# Redesigning a minibinder for a transcriptional regulator

The target is a transcriptional regulator with this sequence: MITIERHDIRKLEEYIQHVERYRKELKVCEYELLENHEPENVGAGKSNLPGNPIERQTIKKLSNKRYVMLSNIVNGVDKLVKEADEDTLDMINKRYWECPIGCYEWEDLAEYFGTSKSSILRRRNAMINKLAELIGYV

The starting binder is: SDLDDAIAASAAAANSDNDDEVDAVATSFVRMQLAGNPEVEDRVARSFPPRFYYRYLRILRRMRRRLESGESGDSQ

Structure prediction before any mutation:
């Protein structure tokens, strides 16, 4: 288990809670990178030379630090959610997305799940550690 | 594409506070995926709010379990 400090937990939770915002930012970032069309490189004359526009777009995206950061966040959260067991998925939804009345505090969620606060926090921490691994958070 | 059209047509219902509307729309997307369109899940995740994606996943997992068990369920 990776040791995660309290401020790291809050940041990773923020990624889950606001994944829709990060997805929109990723889309804008991608659009801006690809809208700045580079002229096709015609230097070599023999070439299949770096003339694959899709390969150039991929290299441009992967060289952009903001794009990579946003992509890691979005893909990490998506994979976390896709792989979560049903109880963890229900916890994520109740705590971060639906936020229904009566489920705002971890004590409320513990009551909803019929478990202790310590137990629900261990589930949250395990889920956060998984997300940290999926994003490559250090 | 049919998926693009379905997403556009479903935007209002997917954001509804009415769980029955949300589940009906999510079910239609789940049926689309199970009919051989594996790209539906990624498009749903990227096109709709996380609350909708959560409902979609719950329904998808439930329908997959039903299909694997061969049961249609006796609901009495």
């Amino acid at each position: 288990m990776i040791t995660i400090e309290r401020h790291d937990i809050r940041k990773l939770e923020e990624y889950i809670q606001h994944v829709e915002r990060y997805r929109k930012e990723l889309k804008v970032c991608e659009y801006e990178l690809l809208e700045n069309h580079e002229p096709e490189n015609v230097g070599a004359g023999k070439s299949n030379l770096p003339g694959n526009p899709i390969e150039r777009q991929t290299i441009k995206k992967l060289s952009n630090k903001r794009y990579v950061m946003l992509s890691n966040i979005v893909n990490g959260v998506d994979k976390l959610v896709k792989e979560a067991d049903e109880d963890t998925l229900d916890m994520i939804n109740k705590r971060y997305w639906e936020c229904p009345i009566g489920c705002y505090e971890w004590e409320d969620l513990a009551e909803y799940f019929g478990t202790s606060k310590s137990s629900i926090l261990r589930r949250r921490n395990a889920m956060i550690n998984k997300l940290a691994e999926l994003i490559g958070y250090v | 594409s049919d998926l693009d059209d379905a997403i556009a047509a479903s935007a209002a219902a997917a954001n509804s506070d009415n769980d029955d509307e949300v589940d009906a729309v999510a079910t239609s997307f789940v049926r689309m995926q199970l009919a051989g369109n594996p790209e539906v899940e990624d498009r749903v995740a990227r096109s709709f709010p996380p609350r909708f994606y959560y409902r979609y996943l719950r329904i998808l997992r439930r329908m997959r379990r039903r299909l694997e068990s061969g049961e249609s369920g006796d609901s009495q």

All structures and outcomes here are computed rather than measured, so real binding may differ.

## Round 1

Problem: The starting binder, our first working design, has no reliable placement on the target. Is complex formation favoured or disfavoured by changing its Pro50 to Trp, in helix 4?

Solution: Disfavoured, by prediction. The binder's position stays uncertain, so no contacts explain the result, and Pro50 remains.

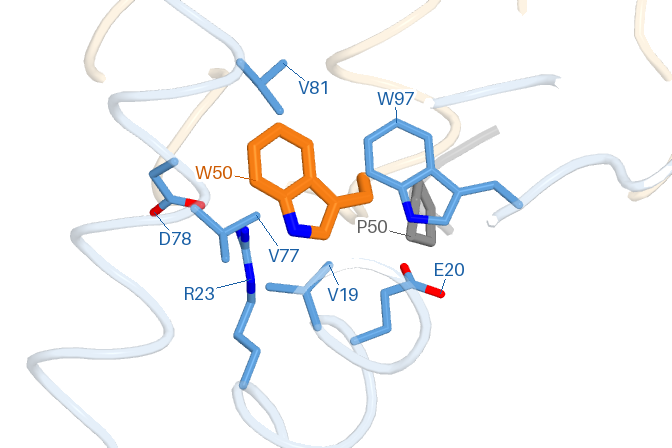
Pro50 to Trp, with the old side chain gray, the new one orange, and target residues including Glu20, Arg23 and Trp97 blue. Dashes in these pictures mark polar contacts in a single prediction; the discussion ignores those that don't recur across predictions.

## Round 2

Problem: Would the binder bind better or worse after Ala45 to Asp, which adds a negative charge to helix 3?

Solution: Worse, the model suggests. There is still no dependable interface to interpret, and the mutation is dropped.

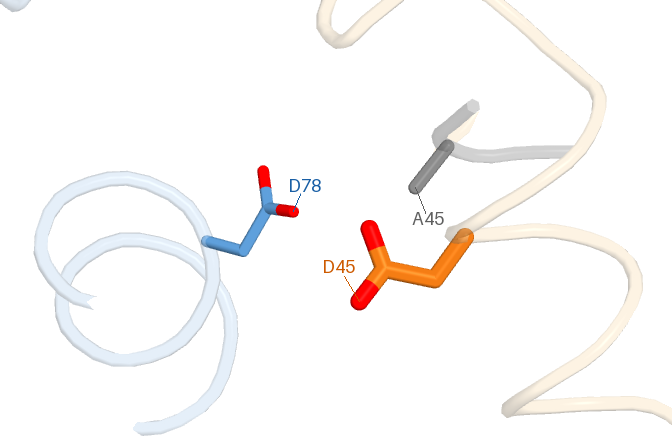
Ala45 to Asp, shown with target Asp78.

## Round 3

Problem: For the binder variant with Glu41 to Tyr in helix 3 and Arg58 to His in helix 4, which way does binding move?

Solution: Downward: predicted binding deteriorates. The placement remains unresolved, neither mutation can be singled out, and both are discarded.

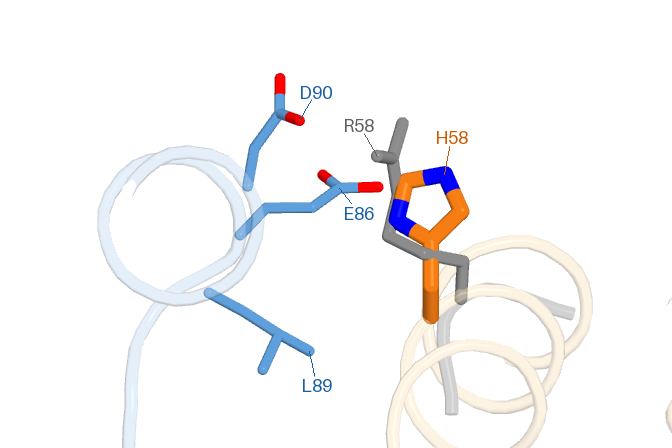
Arg58 to His, with target Glu86, Leu89 and Asp90.

## Round 4

Problem: Do Ala45 to Gln in helix 3 and Arg51 to Phe in helix 4 make this a weaker binder?

Solution: Not weaker, just about equivalent in the prediction. The binder still finds no convincing site, and the working design stands.

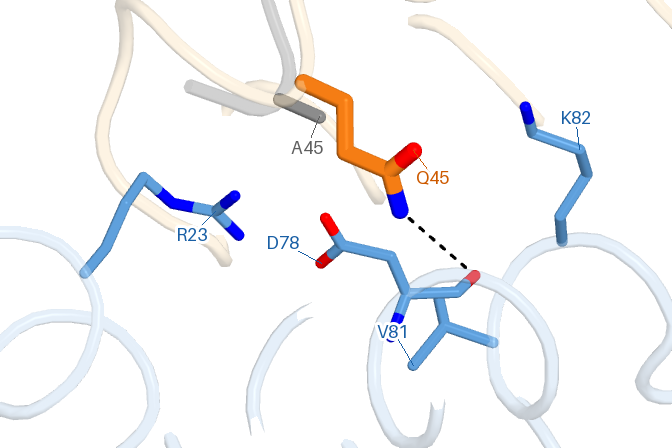
Ala45 to Gln, with target Arg23, Asp78, Val81 and Lys82.

## Round 5

Problem: Is complex formation favoured or disfavoured by Pro49 to His, in a binder loop, together with Arg61 to Asn in helix 4?

Solution: Disfavoured, as computed. Without a trustworthy arrangement of the chains, the cause is unclear. Neither mutation is kept.

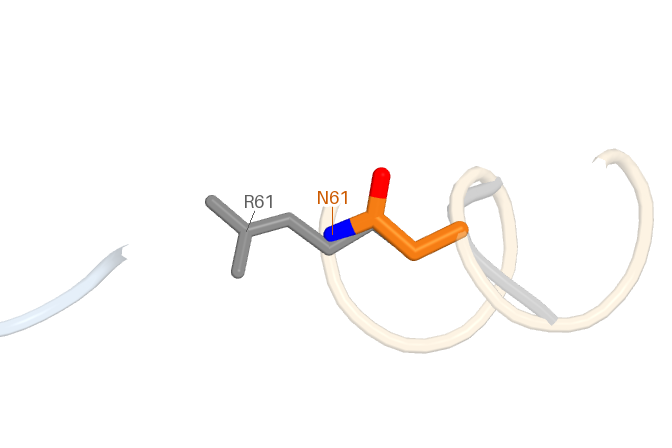
Arg61 to Asn, with the old binder overlaid on the new pose and no target residue close enough to draw.

## Round 6

Problem: Would the binder bind better or worse after Arg58 to Glu, a charge reversal on helix 4?

Solution: Worse, according to the model. Positive charge may be useful here, though no reliable contacts back that up. Arg58 stays.

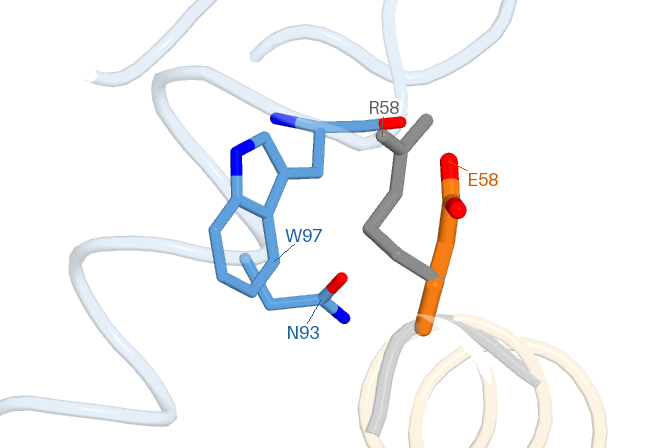
Arg58 to Glu, with the old binder overlaid on the new pose and target Asn93 and Trp97 drawn.

## Round 7

Problem: With Arg51 to Ala and Arg65 to His, both in the binder's helix 4, in which direction does binding change?

Solution: Downward: binding is expected to weaken. The pair removes positive charge, but the complex is too uncertain to show whether that matters. Both are set aside.

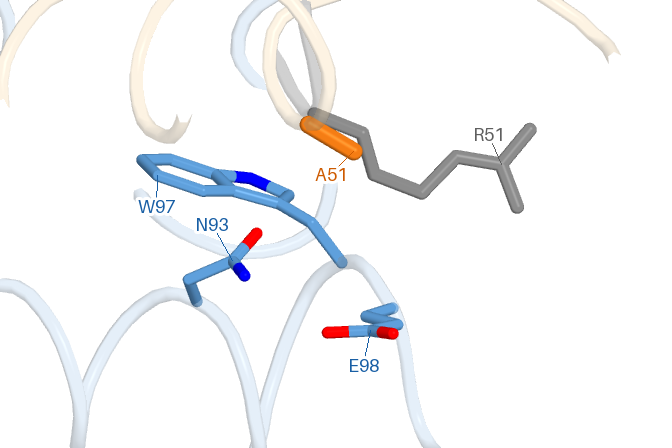
Arg51 to Ala, with target Asn93, Trp97 and Glu98.

## Round 8

Problem: Do Val40 to Ile and Glu41 to Asp, conservative swaps in helix 3, make this a weaker binder?

Solution: Yes, it is predicted to be weaker. No settled interface offers a reason, so the working design is unchanged.

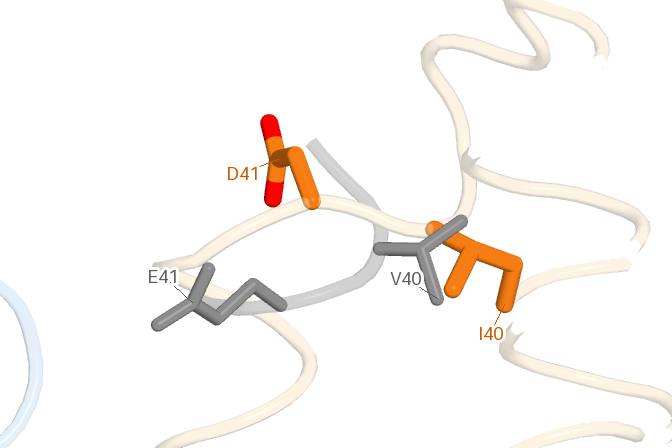
Val40 to Ile and Glu41 to Asp, with the old binder overlaid on the new pose and no target residue in drawing range.

## Round 9

Problem: Binder Arg46 in helix 3 and Pro50 in helix 4 have no established partners. Is complex formation favoured or disfavoured by Arg46 to Phe with Pro50 to Asn?

Solution: Strongly favoured, in the prediction, and the binder now takes up a well-defined position. Phe46 lies against target Arg23, Lys24 and Lys27. Asn50 nestles against target Glu20 and Trp97, and its backbone hydrogen bonds to Glu20.

Arginine at 46 may have been repelled by that basic patch, whereas a neutral ring can rest on the hydrocarbon stems of its side chains. Replacing proline also frees a backbone NH for hydrogen bonding. This round cannot divide the credit, and both mutations enter the working design.

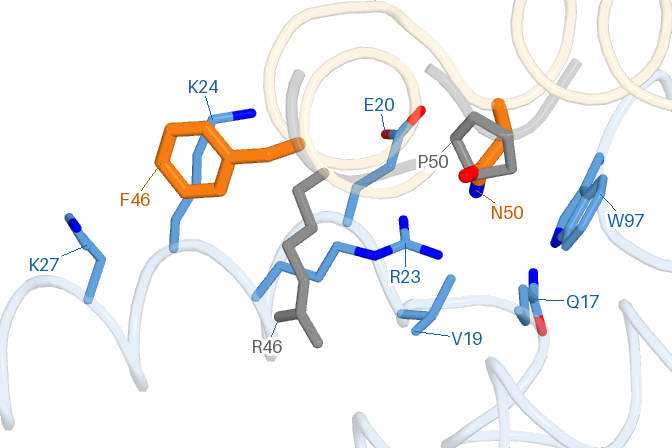
Arg46 to Phe and Pro50 to Asn, with target residues including Glu20, Arg23, Lys24, Lys27 and Trp97.

## Round 10

Problem: Binder Arg58 now forms a salt bridge with target Glu86. Would binding be better or worse after Arg58 to Lys?

Solution: Better, the model predicts. Lys58 pairs with target Asp90 as well as Glu86. Since the charge is unchanged, the likely advantage is geometric, with lysine's compact tip fitting between these acids. Lys58 joins the working design.

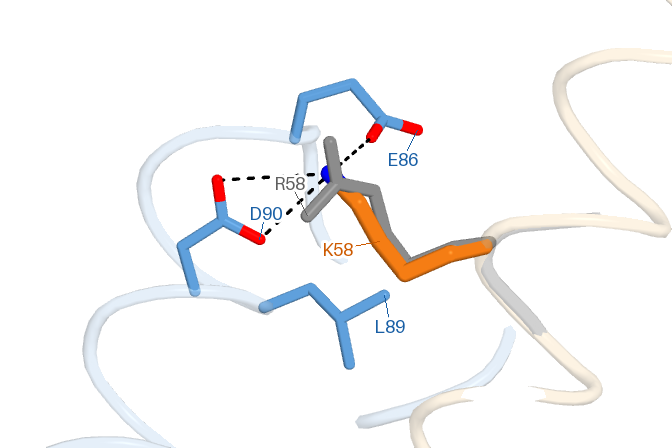
Arg58 to Lys, with target Glu86, Leu89 and Asp90.

## Round 11

Problem: Binder Lys58 bridges target Glu86 and Asp90. Binder Arg61 hydrogen bonds to the target backbone at Val81, Lys82 and Ala84, pairs with Glu86 and leans on Leu89. Which way does binding move with Lys58 to Arg and Arg61 to Asn?

Solution: Sharply downward, as computed. Both new residues only graze target Leu89, and binder Tyr54 loses its hydrogen bond to target Asp90. Binder Asn50, Leu57 and Arg62 gain contacts with target Arg23, Val81 and Glu86 respectively, apparently too little to compensate.

Asparagine is probably too short, besides being uncharged, to stand in for Arg61, and undoing Lys58 likely adds to the cost. Both mutations are rejected.

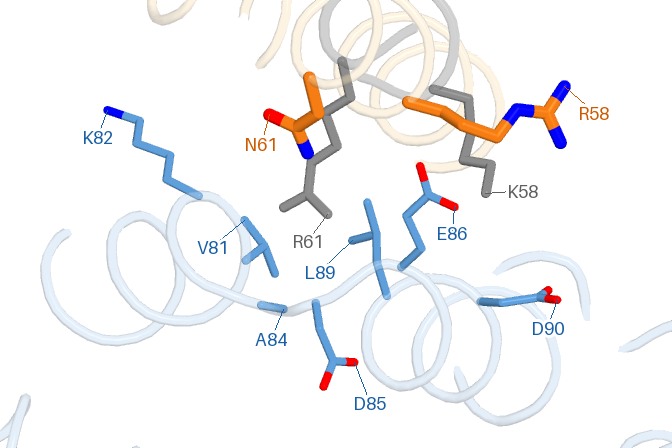
Lys58 to Arg and Arg61 to Asn, with target residues including Val81, Ala84, Glu86, Leu89 and Asp90.

## Round 12

Problem: Binder Asn50 touches target Glu20 and Trp97, with a backbone hydrogen bond to Glu20. Does reverting Asn50 to Pro make a weaker binder?

Solution: Yes, weaker by prediction. Proline touches the same residues, but the hydrogen bond disappears, as does the contact between binder Tyr53 and target Trp97. Proline's missing NH is the plausible cause. An NH alone seems insufficient, however, since tryptophan fares worse than proline in the starting binder. Asn50 is retained.

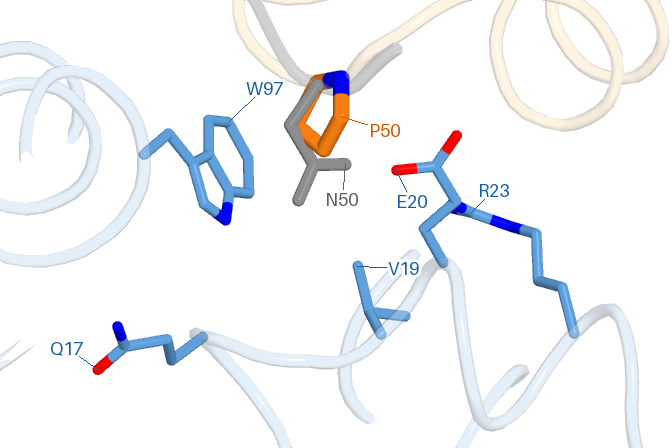
Asn50 to Pro, with target Gln17, Val19, Glu20, Arg23 and Trp97.

## Round 13

Problem: Binder Ser28, in helix 2, makes no lasting contact with the target. Is complex formation favoured or disfavoured by Ser28 to Arg?

Solution: Neither; predicted formation is essentially unaffected. Even the long arginine finds no regular partner, presumably because this position lies outside the interface. Ser28 stays.

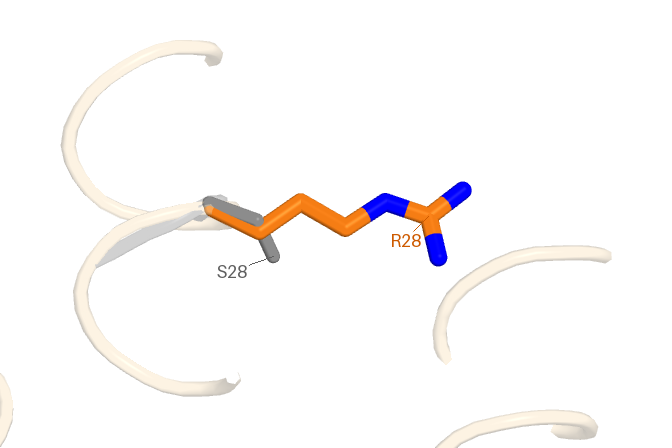
Ser28 to Arg, with no target residue near enough to show.

## Round 14

Problem: Binder Ser10, in helix 1, has no consistent target partner. Would binding be better or worse after Ser10 to Asn?

Solution: Neither, it is expected to be similar. Asparagine does not engage the target either, and the working design keeps serine.

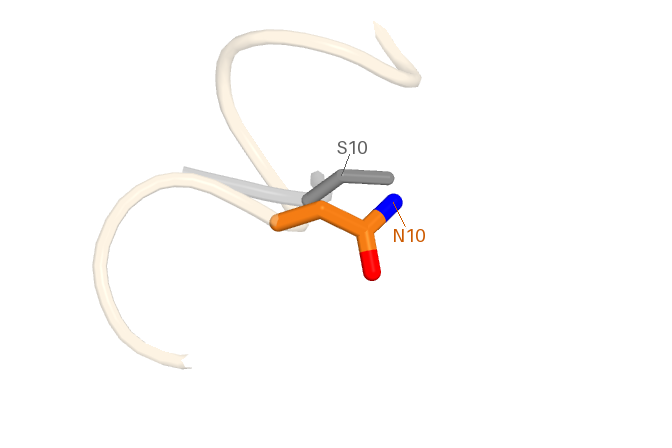
Ser10 to Asn, with no target residue in drawing range.

## Round 15

Problem: Binder Tyr53, in helix 4, rests against target Val81 and Trp97, while Arg61 holds the target backbone, Glu86 and Leu89. In which direction does binding change with Tyr53 to Met and Arg61 to Lys?

Solution: Downward: modelled binding deteriorates. Met53 makes no stable contact, and Lys61 keeps only the Ala84 hydrogen bond and Leu89 packing. Binder Asp42 loses its salt bridge to target Lys82, although binder Phe46, Asn50 and Leu57 pick up contacts.

Lysine preserves the charge but lacks arginine's broad fan of hydrogen bond donors, and methionine lacks tyrosine's flat ring. Either could account for the decline, and neither is adopted.

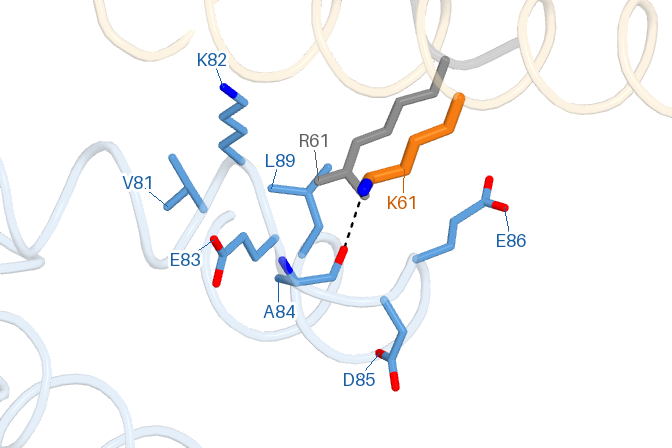
Arg61 to Lys, with target Val81 through Glu86 and Leu89.

## Round 16

Problem: Binder Asp4, in helix 1, has no persistent target contact, and its loop residue Phe48 just brushes target Glu20. Do Asp4 to Glu and Phe48 to Leu weaken binding?

Solution: Yes, in the prediction. Neither new residue holds on to the target, and the salt bridge to target Lys82 passes from binder Asp42 to Glu41. These small shifts do not clearly explain the loss. Both mutations are dropped.

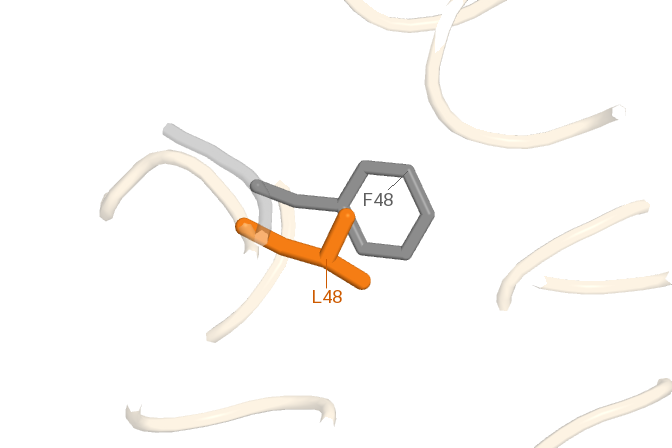
Phe48 to Leu, with no target residue close enough to draw.

## Round 17

Problem: Binder Ala45 sits against target Arg23 and hydrogen bonds to it through its backbone, while Arg61 makes its network around target Ala84 and Glu86. Is complex formation favoured or disfavoured by Ala45 to Leu with Arg61 to Leu?

Solution: Heavily disfavoured, the model predicts, and the binder no longer has a reliable placement. Leucine cannot supply Arg61's polar interactions, and at 45 it may crowd target Arg23. The effects cannot be separated here, and the working design stands.

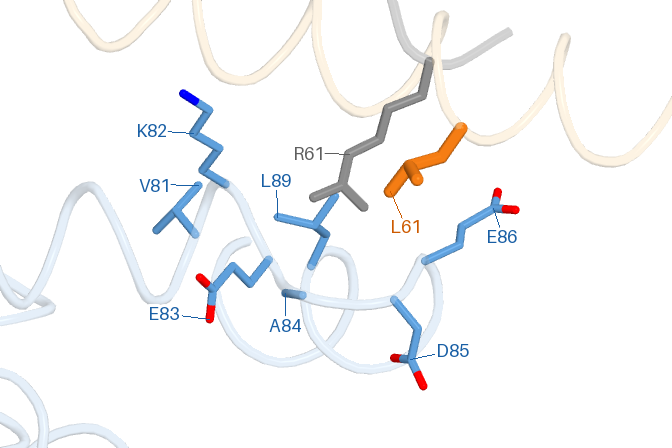
Arg61 to Leu, with target Val81 through Glu86 and Leu89.

## Round 18

Problem: Binder Arg61 engages target Val81, Lys82, Ala84, Glu86 and Leu89. Would binding be better or worse after Arg61 to Ala alone?

Solution: Worse, as computed. Ala61 keeps none of those contacts, and gains by binder Asn50, Leu57 and Lys58 do not make up the difference. This isolates Arg61's contribution, which probably comes from its reach, charge and hydrogen bonding together. The decline is milder than in rounds 11 and 17, suggesting that the accompanying mutations, or the particular replacements at 61, also matter there. Arg61 remains.

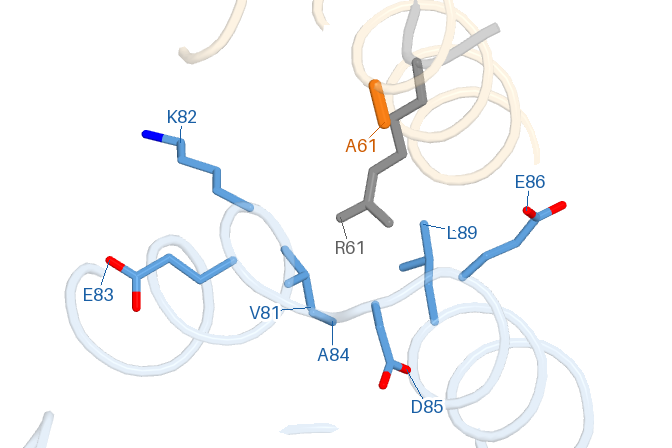
Arg61 to Ala, with target Val81 through Glu86 and Leu89.

## What this target wants

The best design is the one from round 10, carrying Arg46 to Phe, Pro50 to Asn and Arg58 to Lys. It has a confidently modelled interface and is predicted to bind far better than the starting binder.

Its sequence is: SDLDDAIAASAAAANSDNDDEVDAVATSFVRMQLAGNPEVEDRVAFSFPNRFYYRYLKILRRMRRRLESGESGDSQ

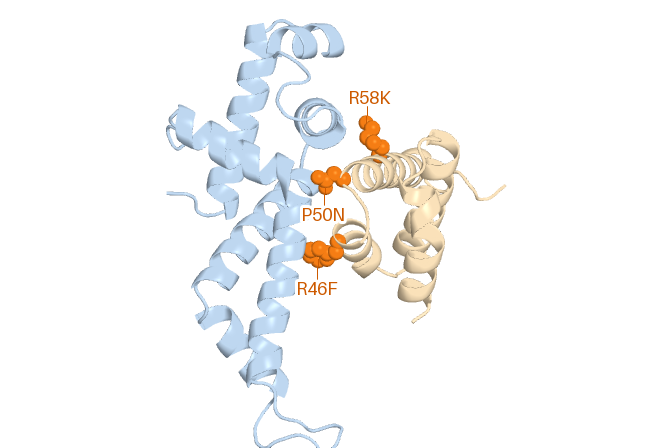
The final complex, with the target pale blue, the binder pale orange and side chains that differ from the start as orange spheres.

The predictions favour a binder that meets this target with helices 3 and 4. Helix 4 needs positive side chains facing the target's acids: Lys58 for Glu86 and Asp90, and Arg61 for Glu86 and the backbone of Val81, Lys82 and Ala84. Binder Arg65 also pairs with Glu86.

Aromatic and aliphatic side chains supply the packing alongside. Binder Tyr53 covers target Val81 and Trp97, and binder Leu57 meets target Leu89. Binder Tyr54 lies across target Leu89, Asn93 and Trp97 while hydrogen bonding to Asp90. These roles come from the modelled structure, as none is tested alone.

Around target Glu20 and Arg23, the favoured binder combination is a small Ala45, a neutral aromatic Phe46, and Asn50 with its backbone free to hydrogen bond. Binder Glu41 and Asp42 meet target Lys82, the latter through a salt bridge.

The predictions argue against proline at 50 and against giving up Lys58 or Arg61. Extra bulk at 45 and losing the rings at 48 or 53 are also suspect, though that evidence comes from paired mutations. The swaps at 10 and 28, outside the interface, offer no predicted gain.